# Fitting a minibinder to gamma-glutamylaminecyclotransferase

The binding site on gamma-glutamylaminecyclotransferase poses a mixed chemical problem. Much of it is built from loops, and its tryptophan, methionine and proline side chains lie among acids, arginines and polar backbone. A binder has to cover the greasy parts without stranding polar groups that water would otherwise satisfy. All structures and binding outcomes here came from computational prediction, not measurement.

Target sequence: MALVFVYGTLKRGQPNHKVLLDSANGSAAFRGRGRTAEPFPLVIAGEHNIPWLLHLPGRGHRVAGEIYRVDEQMLRFLDDFEGCPHMYQRTVVPVEVLTWEGEGSPGDRVQCFVYSTATSPPEWAHLPHHESYDAEGPHGLRYNPRENR

Starting binder, 84 residues: DKKEEFKKELSVVKKLFKEYEKSGDEKIAEEIAKLAKELIKKYPDFKNSELNELFKILATTAQKLADKNPELSRLFWNLLISRN

This is the structural model for those sequences.
Amino acid sequence: MALVFVYGTLKRGQPNHKVLLDSANGSAAFRGRGRTAEPFPLVIAGEHNIPWLLHLPGRGHRVAGEIYRVDEQMLRFLDDFEGCPHMYQRTVVPVEVLTWEGEGSPGDRVQCFVYSTATSPPEWAHLPHHESYDAEGPHGLRYNPRENR
Amino acid sequence: DKKEEFKKELSVVKKLFKEYEKSGDEKIAEEIAKLAKELIKKYPDFKNSELNELFKILATTAQKLADKNPELSRLFWNLLISRN
């Protein structure tokens, strides 16, 4: 079992959350909400308005997201789903817990896998940096689902 | 067998990529982009892992073009992430 921090389309109420709920992909259990311990740029980029966490620690904001406990099957599925290693890379970052279901305490720091990119176009770092992602948010950049492409 | 057909088509892209690496000829890169777009469309049911070698070529080509031809480099990035 591993902890995964999701900040984009995989969050509850976001376009791809359903893949975490599909038992054919493995198992995922919601554990809480958190924020990255260090700032990262969270940008919306590309022609499909995809949220990207850029692996530039120290820049941007401490990004809000959700923590899931996943089995090995779900982790393998997510690696494929996120196009690792050439689209996103899976790394480990500390996440400060804001709310915790179960035995943890708010304020704890936990090590989570996160899907970020170190290989994105340099100009993406100059896009607006977000603290949190909502596909229907005021930024106006509507995510184009994979099903529509 | 779809996987064998894909391997044959991918081998053409891989050959062009080797020629591009040797020459730096951006016309070859343009042909790679054209074929990659066709392959991505032809195999929509493949997992990303089954396209991994193609994605490596797209990512590498985008990186090599970043300074010389940023517009073409962005085309490769758009193809790479088109399934995400």
């Amino acid at each position: 079992m591993a902890l995964v921090f999701v900040y984009g389309t995989l969050k509850r109420g976001q376009p791809n959350h359903k893949v975490l709920l599909d038992s054919a992909n493995g198992s995922a259990a919601f554990r809480g909400r958190g924020r990255t311990a260090e700032p990262f740029p969270l940008v919306i980029a590309g022609e499909h308005n995809i949220p990207w966490l850029l692996h530039l620690p120290g820049r941007g904001h401490r990004v809000a997201g959700e923590i899931y406990r996943v089995d090995e099957q779900m982790l393998r599925f997510l690696d494929d789903f996120e196009g690792c290693p050439h689209m996103y890379q899976r790394t480990v970052v500390p996440v400060e817990v804001l709310t915790w279901e179960g035995e943890g305490s708010p304020g704890d720091r936990v090590q989570c896998f996160v899907y970020s990119t170190a290989t994105s176009p340099p100009e993406w770092a100059h896009l607006p940096h977000h603290e949190s992602y909502d596909a229907e948010g005021p930024h106006g950049l509507r995510y184009n689902p994979r099903e529509n492409r | 067998d779809k996987k064998e057909e894909f391997k044959k088509e991918l081998s053409v892209v891989k050959k062009l990529f080797k020629e591009y690496e040797k020459s730096g000829d951006e016309k070859i890169a343009e042909e790679i982009a054209k074929l990659a777009k066709e392959l991505i469309k032809k195999y929509p049911d493949f997992k990303n892992s089954e396209l991994n070698e193609l994605f490596k070529i797209l990512a590498t080509t985008a990186q090599k073009l970043a300074d010389k031809n940023p517009e073409l480099s962005r085309l490769f990035w758009n193809l790479l992430i088109s399934r995400n």

The binder approached mainly through its third and fourth helices and its C-terminal tail. Each mutant was made from the incumbent, the best design up to that point, and compared with it. Edits always came in pairs, so neither could be judged alone.

## Helices 3 and 4 against the target's loops

The first mutant was Leu80→Met/Arg83→Glu. Leu80, in helix 4, had rested against the target's His86 and Met87, while the backbone of Arg83, in the tail, hydrogen-bonded to target Arg146. The mutant was predicted to bind far more weakly than the incumbent. It could not be placed reliably on the target, so its contacts offered no explanation.

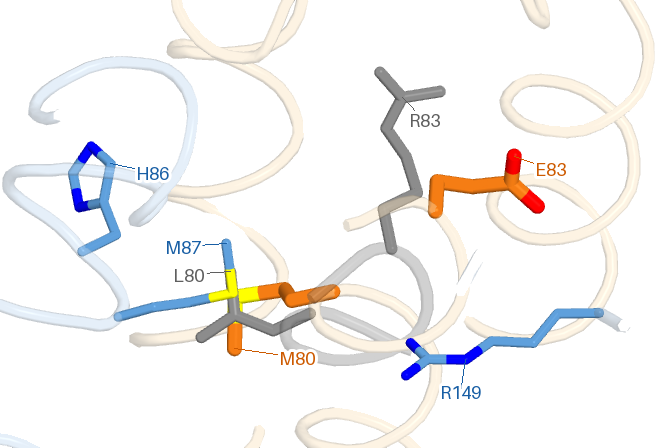
Arg83→Glu and Leu80→Met near target His86, Met87 and Arg149, with old side chains in gray, new ones in orange and target residues in blue. Dashes in these pictures mark polar contacts in a single prediction; only those that persist from model to model count as bonds in the text.

Asn52→Tyr/Leu80→Phe put rings in place of Leu80 and a helix 3 asparagine that grazed the target's Cys84, Pro85 and His86. The modelled hold became much looser. Again no trustworthy arrangement emerged, and crowding against that loop was only a possibility.

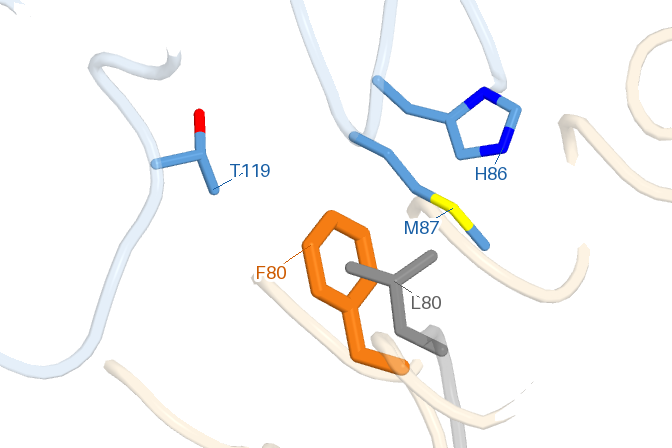
Leu80→Phe beside target His86, Met87 and Thr119.

In Ser49→Tyr/Ile81→Trp, the serine had hydrogen-bonded to target Asp80 through both backbone and side chain, and the isoleucine had touched target Trp52 and Trp124. The pair weakened predicted binding. Trp81 additionally reached the target's Met87, Ser120 and Pro121, but Tyr49 kept only its backbone bond, and binder Asn84 lost its bond to target Tyr143. The extra surface may not have repaid the missing hydrogen bonds.

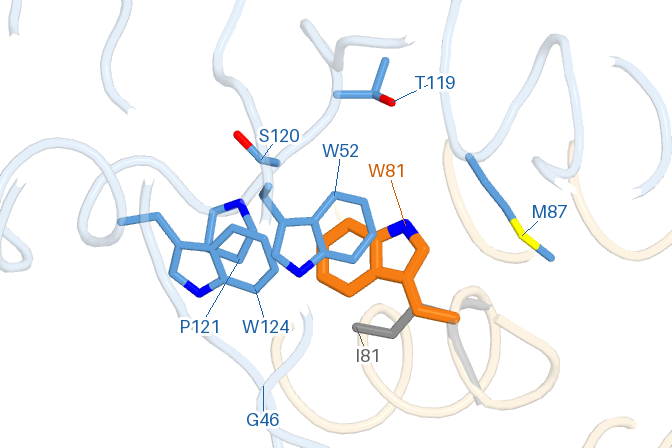
Ile81→Trp among target Trp52, Met87, Pro121 and Trp124.

Trp77→Phe/Ile81→Phe altered that same isoleucine and a tryptophan lying along the target's Thr119, Ser120 and Pro121. This left the design a stronger predicted binder, and it became the incumbent. Phe77 preserved the tryptophan's contacts, while Phe81 added target Met87 to Trp52 and Trp124. The backbone bonds from binder Arg83 to target Arg146 and from binder Asn84 to target Tyr143 disappeared. A better fit of nonpolar rings plausibly outweighed those losses.

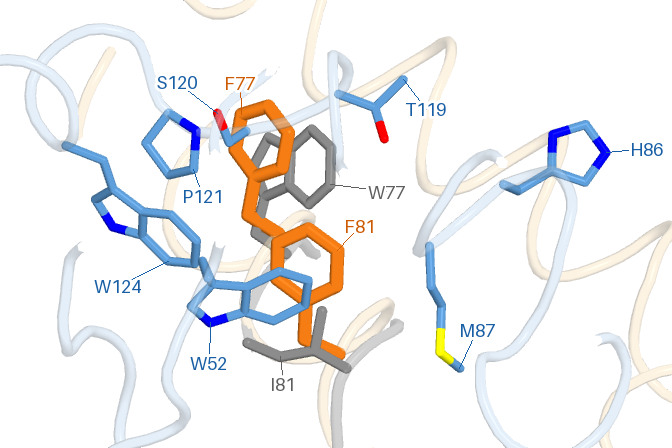
Ile81→Phe and Trp77→Phe with target Trp52, Met87, Thr119, Pro121 and Trp124.

Phe55→Lys/Phe81→Tyr changed the helix 3 ring covering target His86 and Met87, along with the newly installed Phe81. The complex was expected to be much less stable. Lys55 retained only Met87; Tyr81 kept its neighbours and gained a hydrogen bond to the backbone of target Thr119. Placing a charge and a hydroxyl in largely nonpolar surroundings probably cost more in lost hydration than that bond returned.

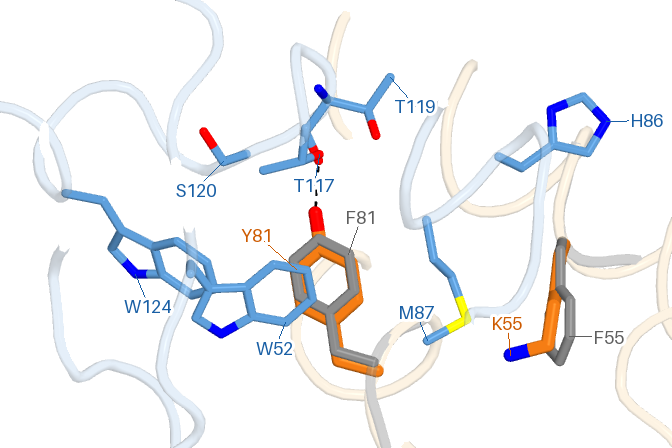
Phe81→Tyr and Phe55→Lys with target Trp52, His86, Met87, Thr119 and Trp124.

## Helix 3 and the target's Asp80

Asn48→Gln/Lys56→Tyr involved a lysine touching target His86 and an asparagine nestled against target Asp80 and Gly83. Asn48 hydrogen-bonded to Asp80 through its own backbone, and its side chain also bonded to the backbone of Asp80. Predicted binding fell far below the incumbent's. Tyr56 still met His86, but Gln48 lost the side-chain bond, suggesting that an extra methylene put the amide out of register.

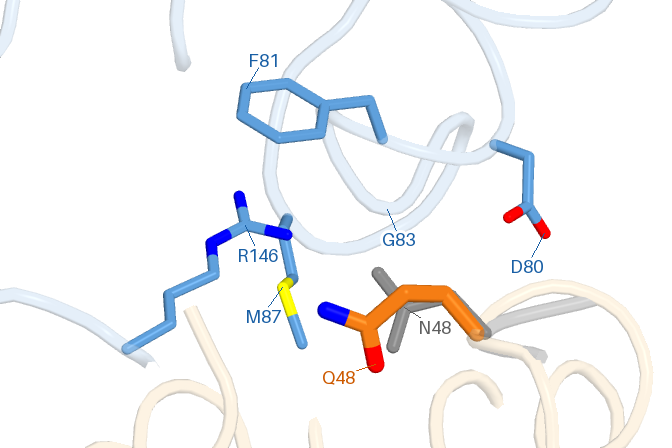
Asn48→Gln near target Asp80, Phe81 and Gly83.

Asn48→Asp/Phe55→Val revisited that asparagine and the ring over target His86 and Met87. The computed grip was far looser, with no dependable bound structure. Chemistry suggested two liabilities: aspartate cannot donate the amide's hydrogen bond and would face another acid, and valine covers much less surface than phenylalanine.

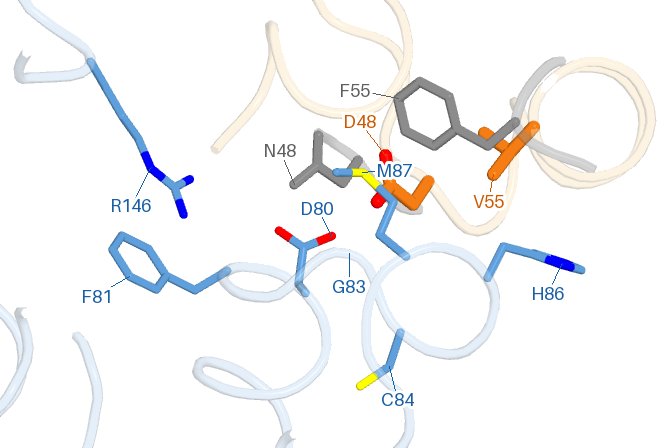
Asn48→Asp and Phe55→Val with target Asp80, Gly83, His86 and Met87.

## The tail and the neighbouring helix faces

Lys56→Arg/Asn84→Ser changed the lysine at target His86 and the binder's terminal residue. In the incumbent, Asn84 touched target Met87 and Tyr88, hydrogen-bonded to Arg146, and used its backbone to bond to Arg149. These edits strengthened predicted binding and were carried forward with Phe77 and Phe81. Arg56 stayed against His86. Ser84 kept the Arg149 bond but exchanged its other partners for target Trp52. A smaller terminus may have settled more easily, or arginine may have suited the histidine ring; the contacts did not decide between these readings.

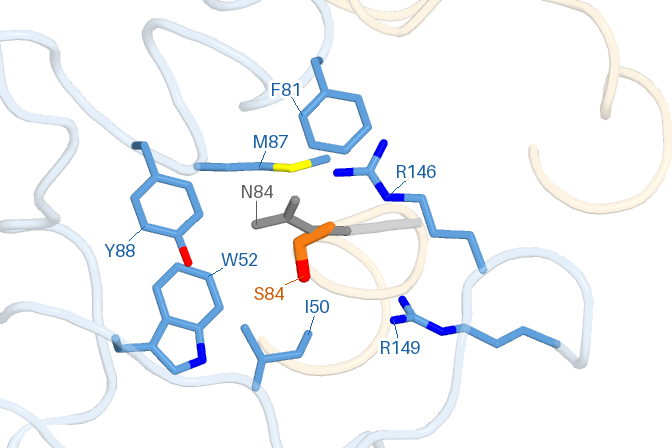
Asn84→Ser among target Trp52, Met87, Tyr88, Arg146 and Arg149.

Arg56→Gly/Leu80→Phe replaced two residues bordering target His86, the leucine also meeting Met87. The result was a much weaker predicted binder. Phe80 kept the leucine's partners, whereas Gly56 scarcely reached His86. Glycine removes packing and tends to destabilize helices, though Phe80, now present in two poor mutants, could have shared the blame.

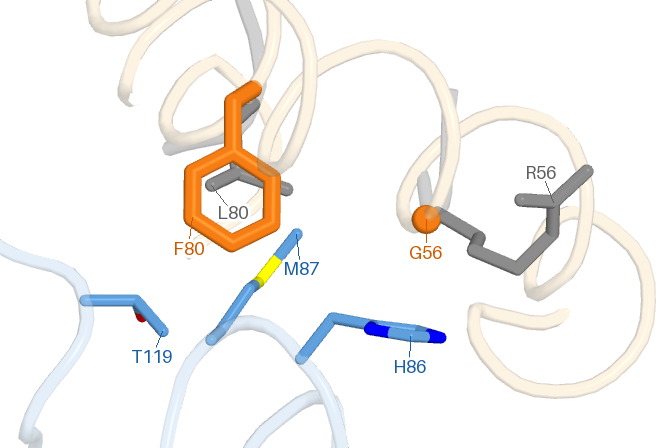
Leu80→Phe and Arg56→Gly by target His86, Met87 and Thr119.

Arg74→Gly/Phe81→Thr altered helix 4 at its salt bridge to target Glu123 and at the ring contacting target Trp52, Met87 and Trp124. The modelled complex was far less stable. Gly74 made no lasting contact, and Thr81 reached only Trp52. Binder Phe77 also lost target Thr119, and binder Ser84 lost Trp52. Removing both charge pairing and nonpolar bulk probably loosened the whole helix.

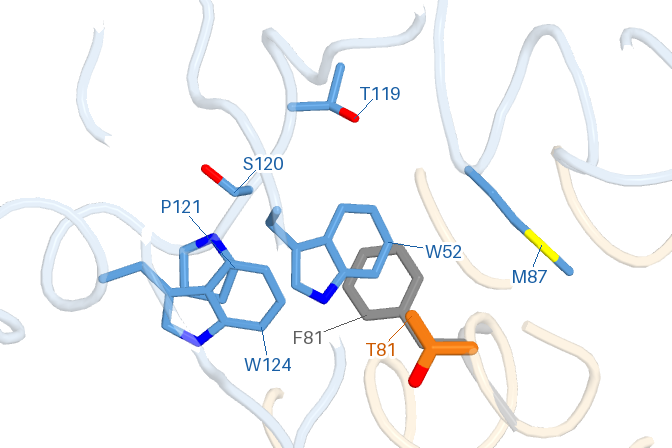
Phe81→Thr with target Trp52, Met87 and Trp124.

Arg83→Leu/Ser84→Gln rebuilt the tail, where Arg83 only brushed target Met87, Arg146 and Arg149, and Ser84 lay against Trp52. Binding was predicted to be much weaker than the incumbent's. Yet Leu83 made a backbone bond to Arg146, and Gln84 added target Ile50, Tyr88 and a hydrogen bond to Glu82. Binder Leu80 lost target His86, hinting that the bulkier terminus shifted helix 4, but the contacts explained little of so large a drop.

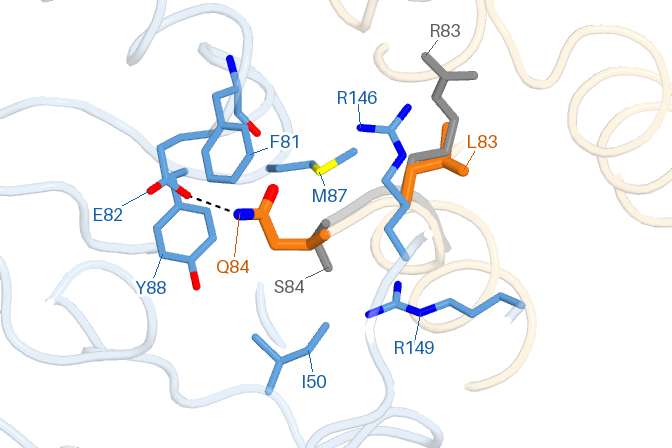
Ser84→Gln and Arg83→Leu near target Ile50, Glu82, Tyr88, Arg146 and Arg149.

Phe77→Leu/Ser84→Tyr changed the same terminal serine and the ring along target Thr119, Ser120 and Pro121. The predicted hold loosened greatly. Tyr84 spread across the target's Ile50, Trp52, Glu82, Met87, Tyr88 and Arg146, with new hydrogen bonds, and binder Phe81 picked up target Thr119. However, Leu77 retained only Pro121, the Arg74 salt bridge broke, and binder Ser82 lost its backbone bond to target Arg149. The tail's gains seemed to come at the expense of helix 4.

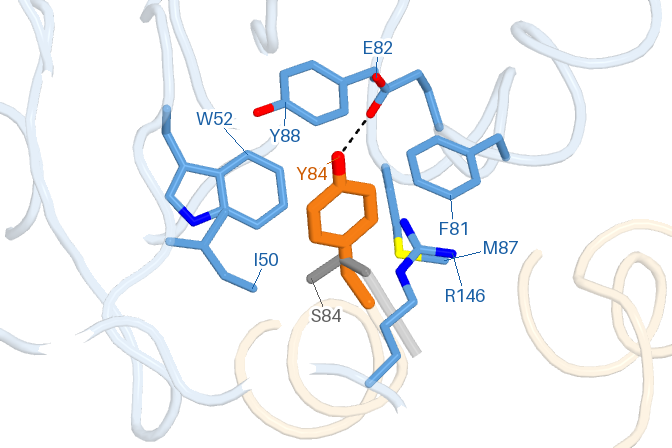
Ser84→Tyr among target Ile50, Trp52, Glu82, Tyr88 and Arg146.

## The tryptophan patch and the rim of the interface

Asn52→Leu/Phe81→Leu substituted the asparagine skimming target Cys84, Pro85 and His86, and the ring between target Trp52, Met87 and Trp124. Its computed effect was to weaken binding. Leu52 settled against Pro85 and His86, and Leu81 kept all the ring's partners. The contacts alone did not explain the decline, although leucine may fit tryptophans less closely than a flat ring does.

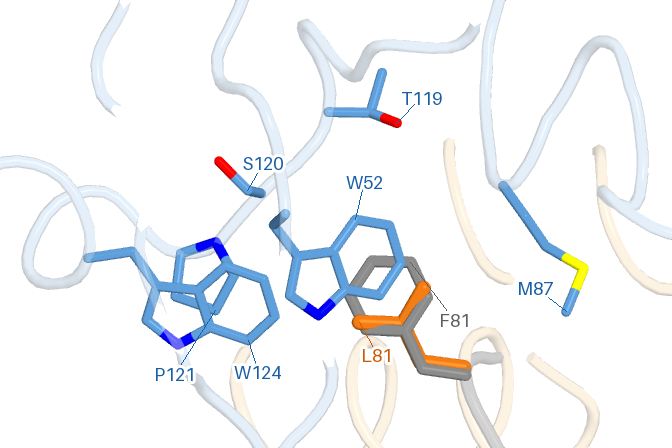
Phe81→Leu facing target Trp52, Met87 and Trp124.

Lys47→Thr/Arg83→Tyr changed two peripheral loop residues: Lys47 just reached target Asp80, and Arg83 brushed target Met87, Arg146 and Arg149. This left a far weaker predicted binder. Both replacements remained marginal, but binder Leu80 lost target His86 and binder Ser82 lost its bond to target Arg149. Residues that hardly touch the target may still position those that do.

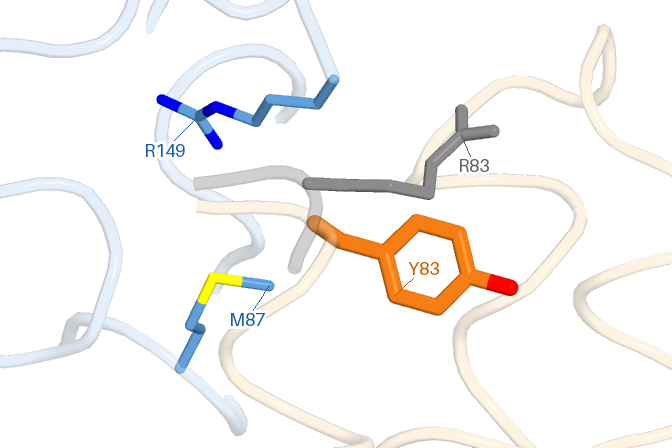
Arg83→Tyr near target Met87 and Arg149.

Asn48→Asp/Arg83→Ala paired that lightly engaged arginine with the asparagine beside target Asp80 and Gly83, whose side chain by now bonded to the backbones of both target Asp80 and target Phe81. The complex was expected to be far less stable. As with the earlier Asp48 mutant, no reliable placement was found. Repulsion from Asp80 would fit both results, without clearing the accompanying edits.

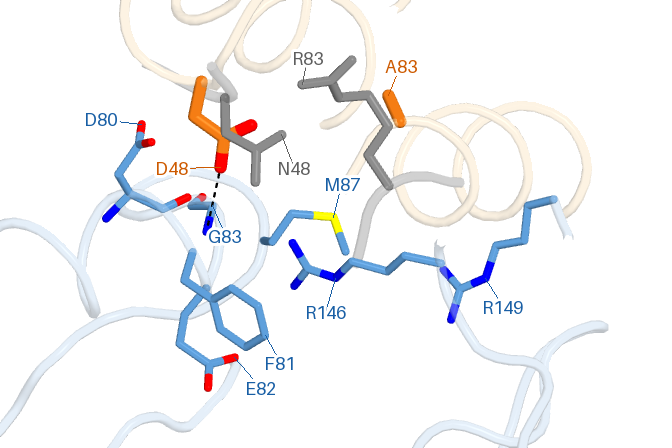
Asn48→Asp and Arg83→Ala with target Asp80, Phe81, Gly83, Arg146 and Arg149.

Ala59→Leu/Phe81→Trp enlarged a helix 3 residue at the edge of target His86 and the ring facing target Trp52, Met87 and Trp124. Predicted binding was weaker than the incumbent's. Leu59 met target His86 and Thr119, Trp81 extended to target Ser120 and Pro121, and binder Ser84 gained a backbone bond to target Arg146. Meanwhile binder Phe77 lost Thr119 and Ser120, and the Arg74 salt bridge vanished. The larger side chains apparently displaced existing contacts.

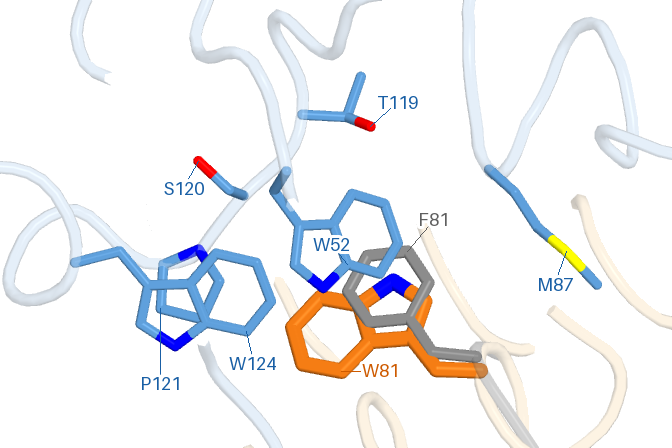
Phe81→Trp among target Trp52, Met87, Ser120, Pro121 and Trp124.

Lys47→Tyr/Ser84→Gln replaced the lysine near target Asp80 and the serine touching target Trp52 and bonded to Arg149. The modelled hold was looser. Tyr47 leaned against Asp80, while Gln84 added target Ile50, Glu82, Met87 and Tyr88, with hydrogen bonds to Glu82 and Arg146. These richer contacts did not explain the result, though losing a positive charge near an acid may have mattered.

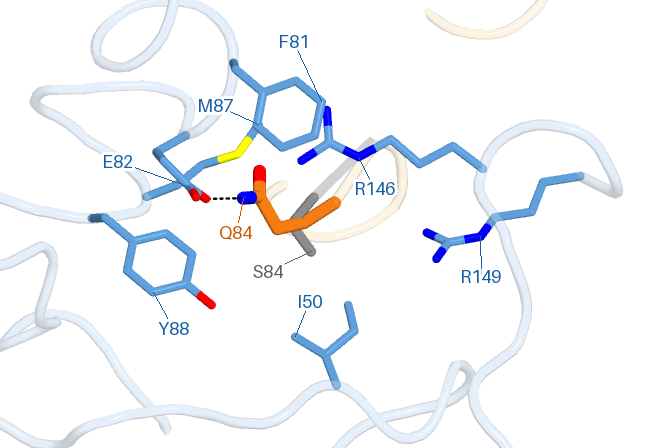
Ser84→Gln with target Ile50, Glu82, Met87, Tyr88 and Arg146.

Asn48→His/Phe81→Ile changed the amide bonded to the target's backbone at Asp80 and Phe81, and returned the binder's ring over target Trp52, Met87 and Trp124 to isoleucine. Computed binding weakened sharply. His48 bonded to the backbones of target Asp80 and Gly83, no longer to that of target Phe81, and touched Met87, which Ile81 relinquished. Binder Phe77 gained target Trp124 and binder Ser84 gained Met87. This rearrangement was presumably a poor substitute for the amide and ring.

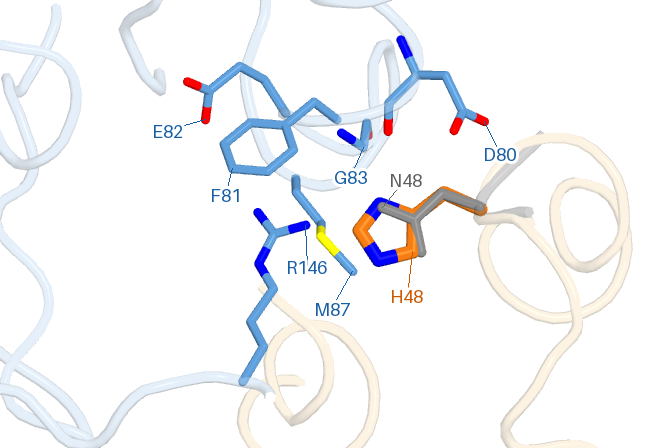
Asn48→His beside target Asp80, Phe81, Gly83 and Met87.

## What this target wants from a binder

The best design overall carried Lys56→Arg/Trp77→Phe/Ile81→Phe/Asn84→Ser. It was predicted to bind better than the starting design, and its interface was modelled with confidence.

Final binder: DKKEEFKKELSVVKKLFKEYEKSGDEKIAEEIAKLAKELIKKYPDFKNSELNELFRILATTAQKLADKNPELSRLFFNLLFSRS

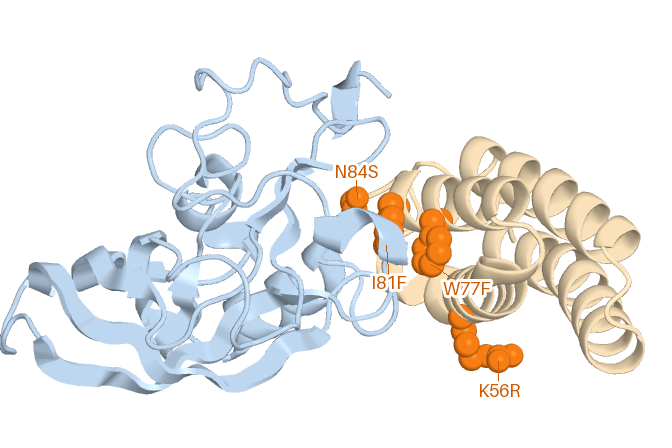
The whole final complex, with the target in pale blue, the binder in pale orange and side chains that differ from the start as orange spheres.

Within the limits of paired edits, the predictions favored a nonpolar centre of closely matched size. On the binder, that meant Phe81 against target Trp52, Met87 and Trp124, Phe77 along target Thr119 to Pro121, and Phe55 and Leu80 over target His86 and Met87, with Arg56 flanking the histidine.

Around that centre, they favored short polar side chains, Asn48 and Ser49, at target Asp80, and a positive Arg74 opposite target Glu123. Binder Asn78, never edited, hydrogen-bonded to target Glu47 in the final model. The preferred tail kept Arg83 and ended in a small Ser84, with the backbones of Ser82 and Ser84 engaging target Arg149.

The predictions disfavored mutants that put an acid or a larger residue at binder position 48, glycine in the contacting helices, a charge at 55, or bulk at 84. Once phenylalanine occupied 81, no mutant replacing it did as well. Larger side chains often touched more of the target while predicted binding fell, so a new contact is best weighed against whatever it displaces.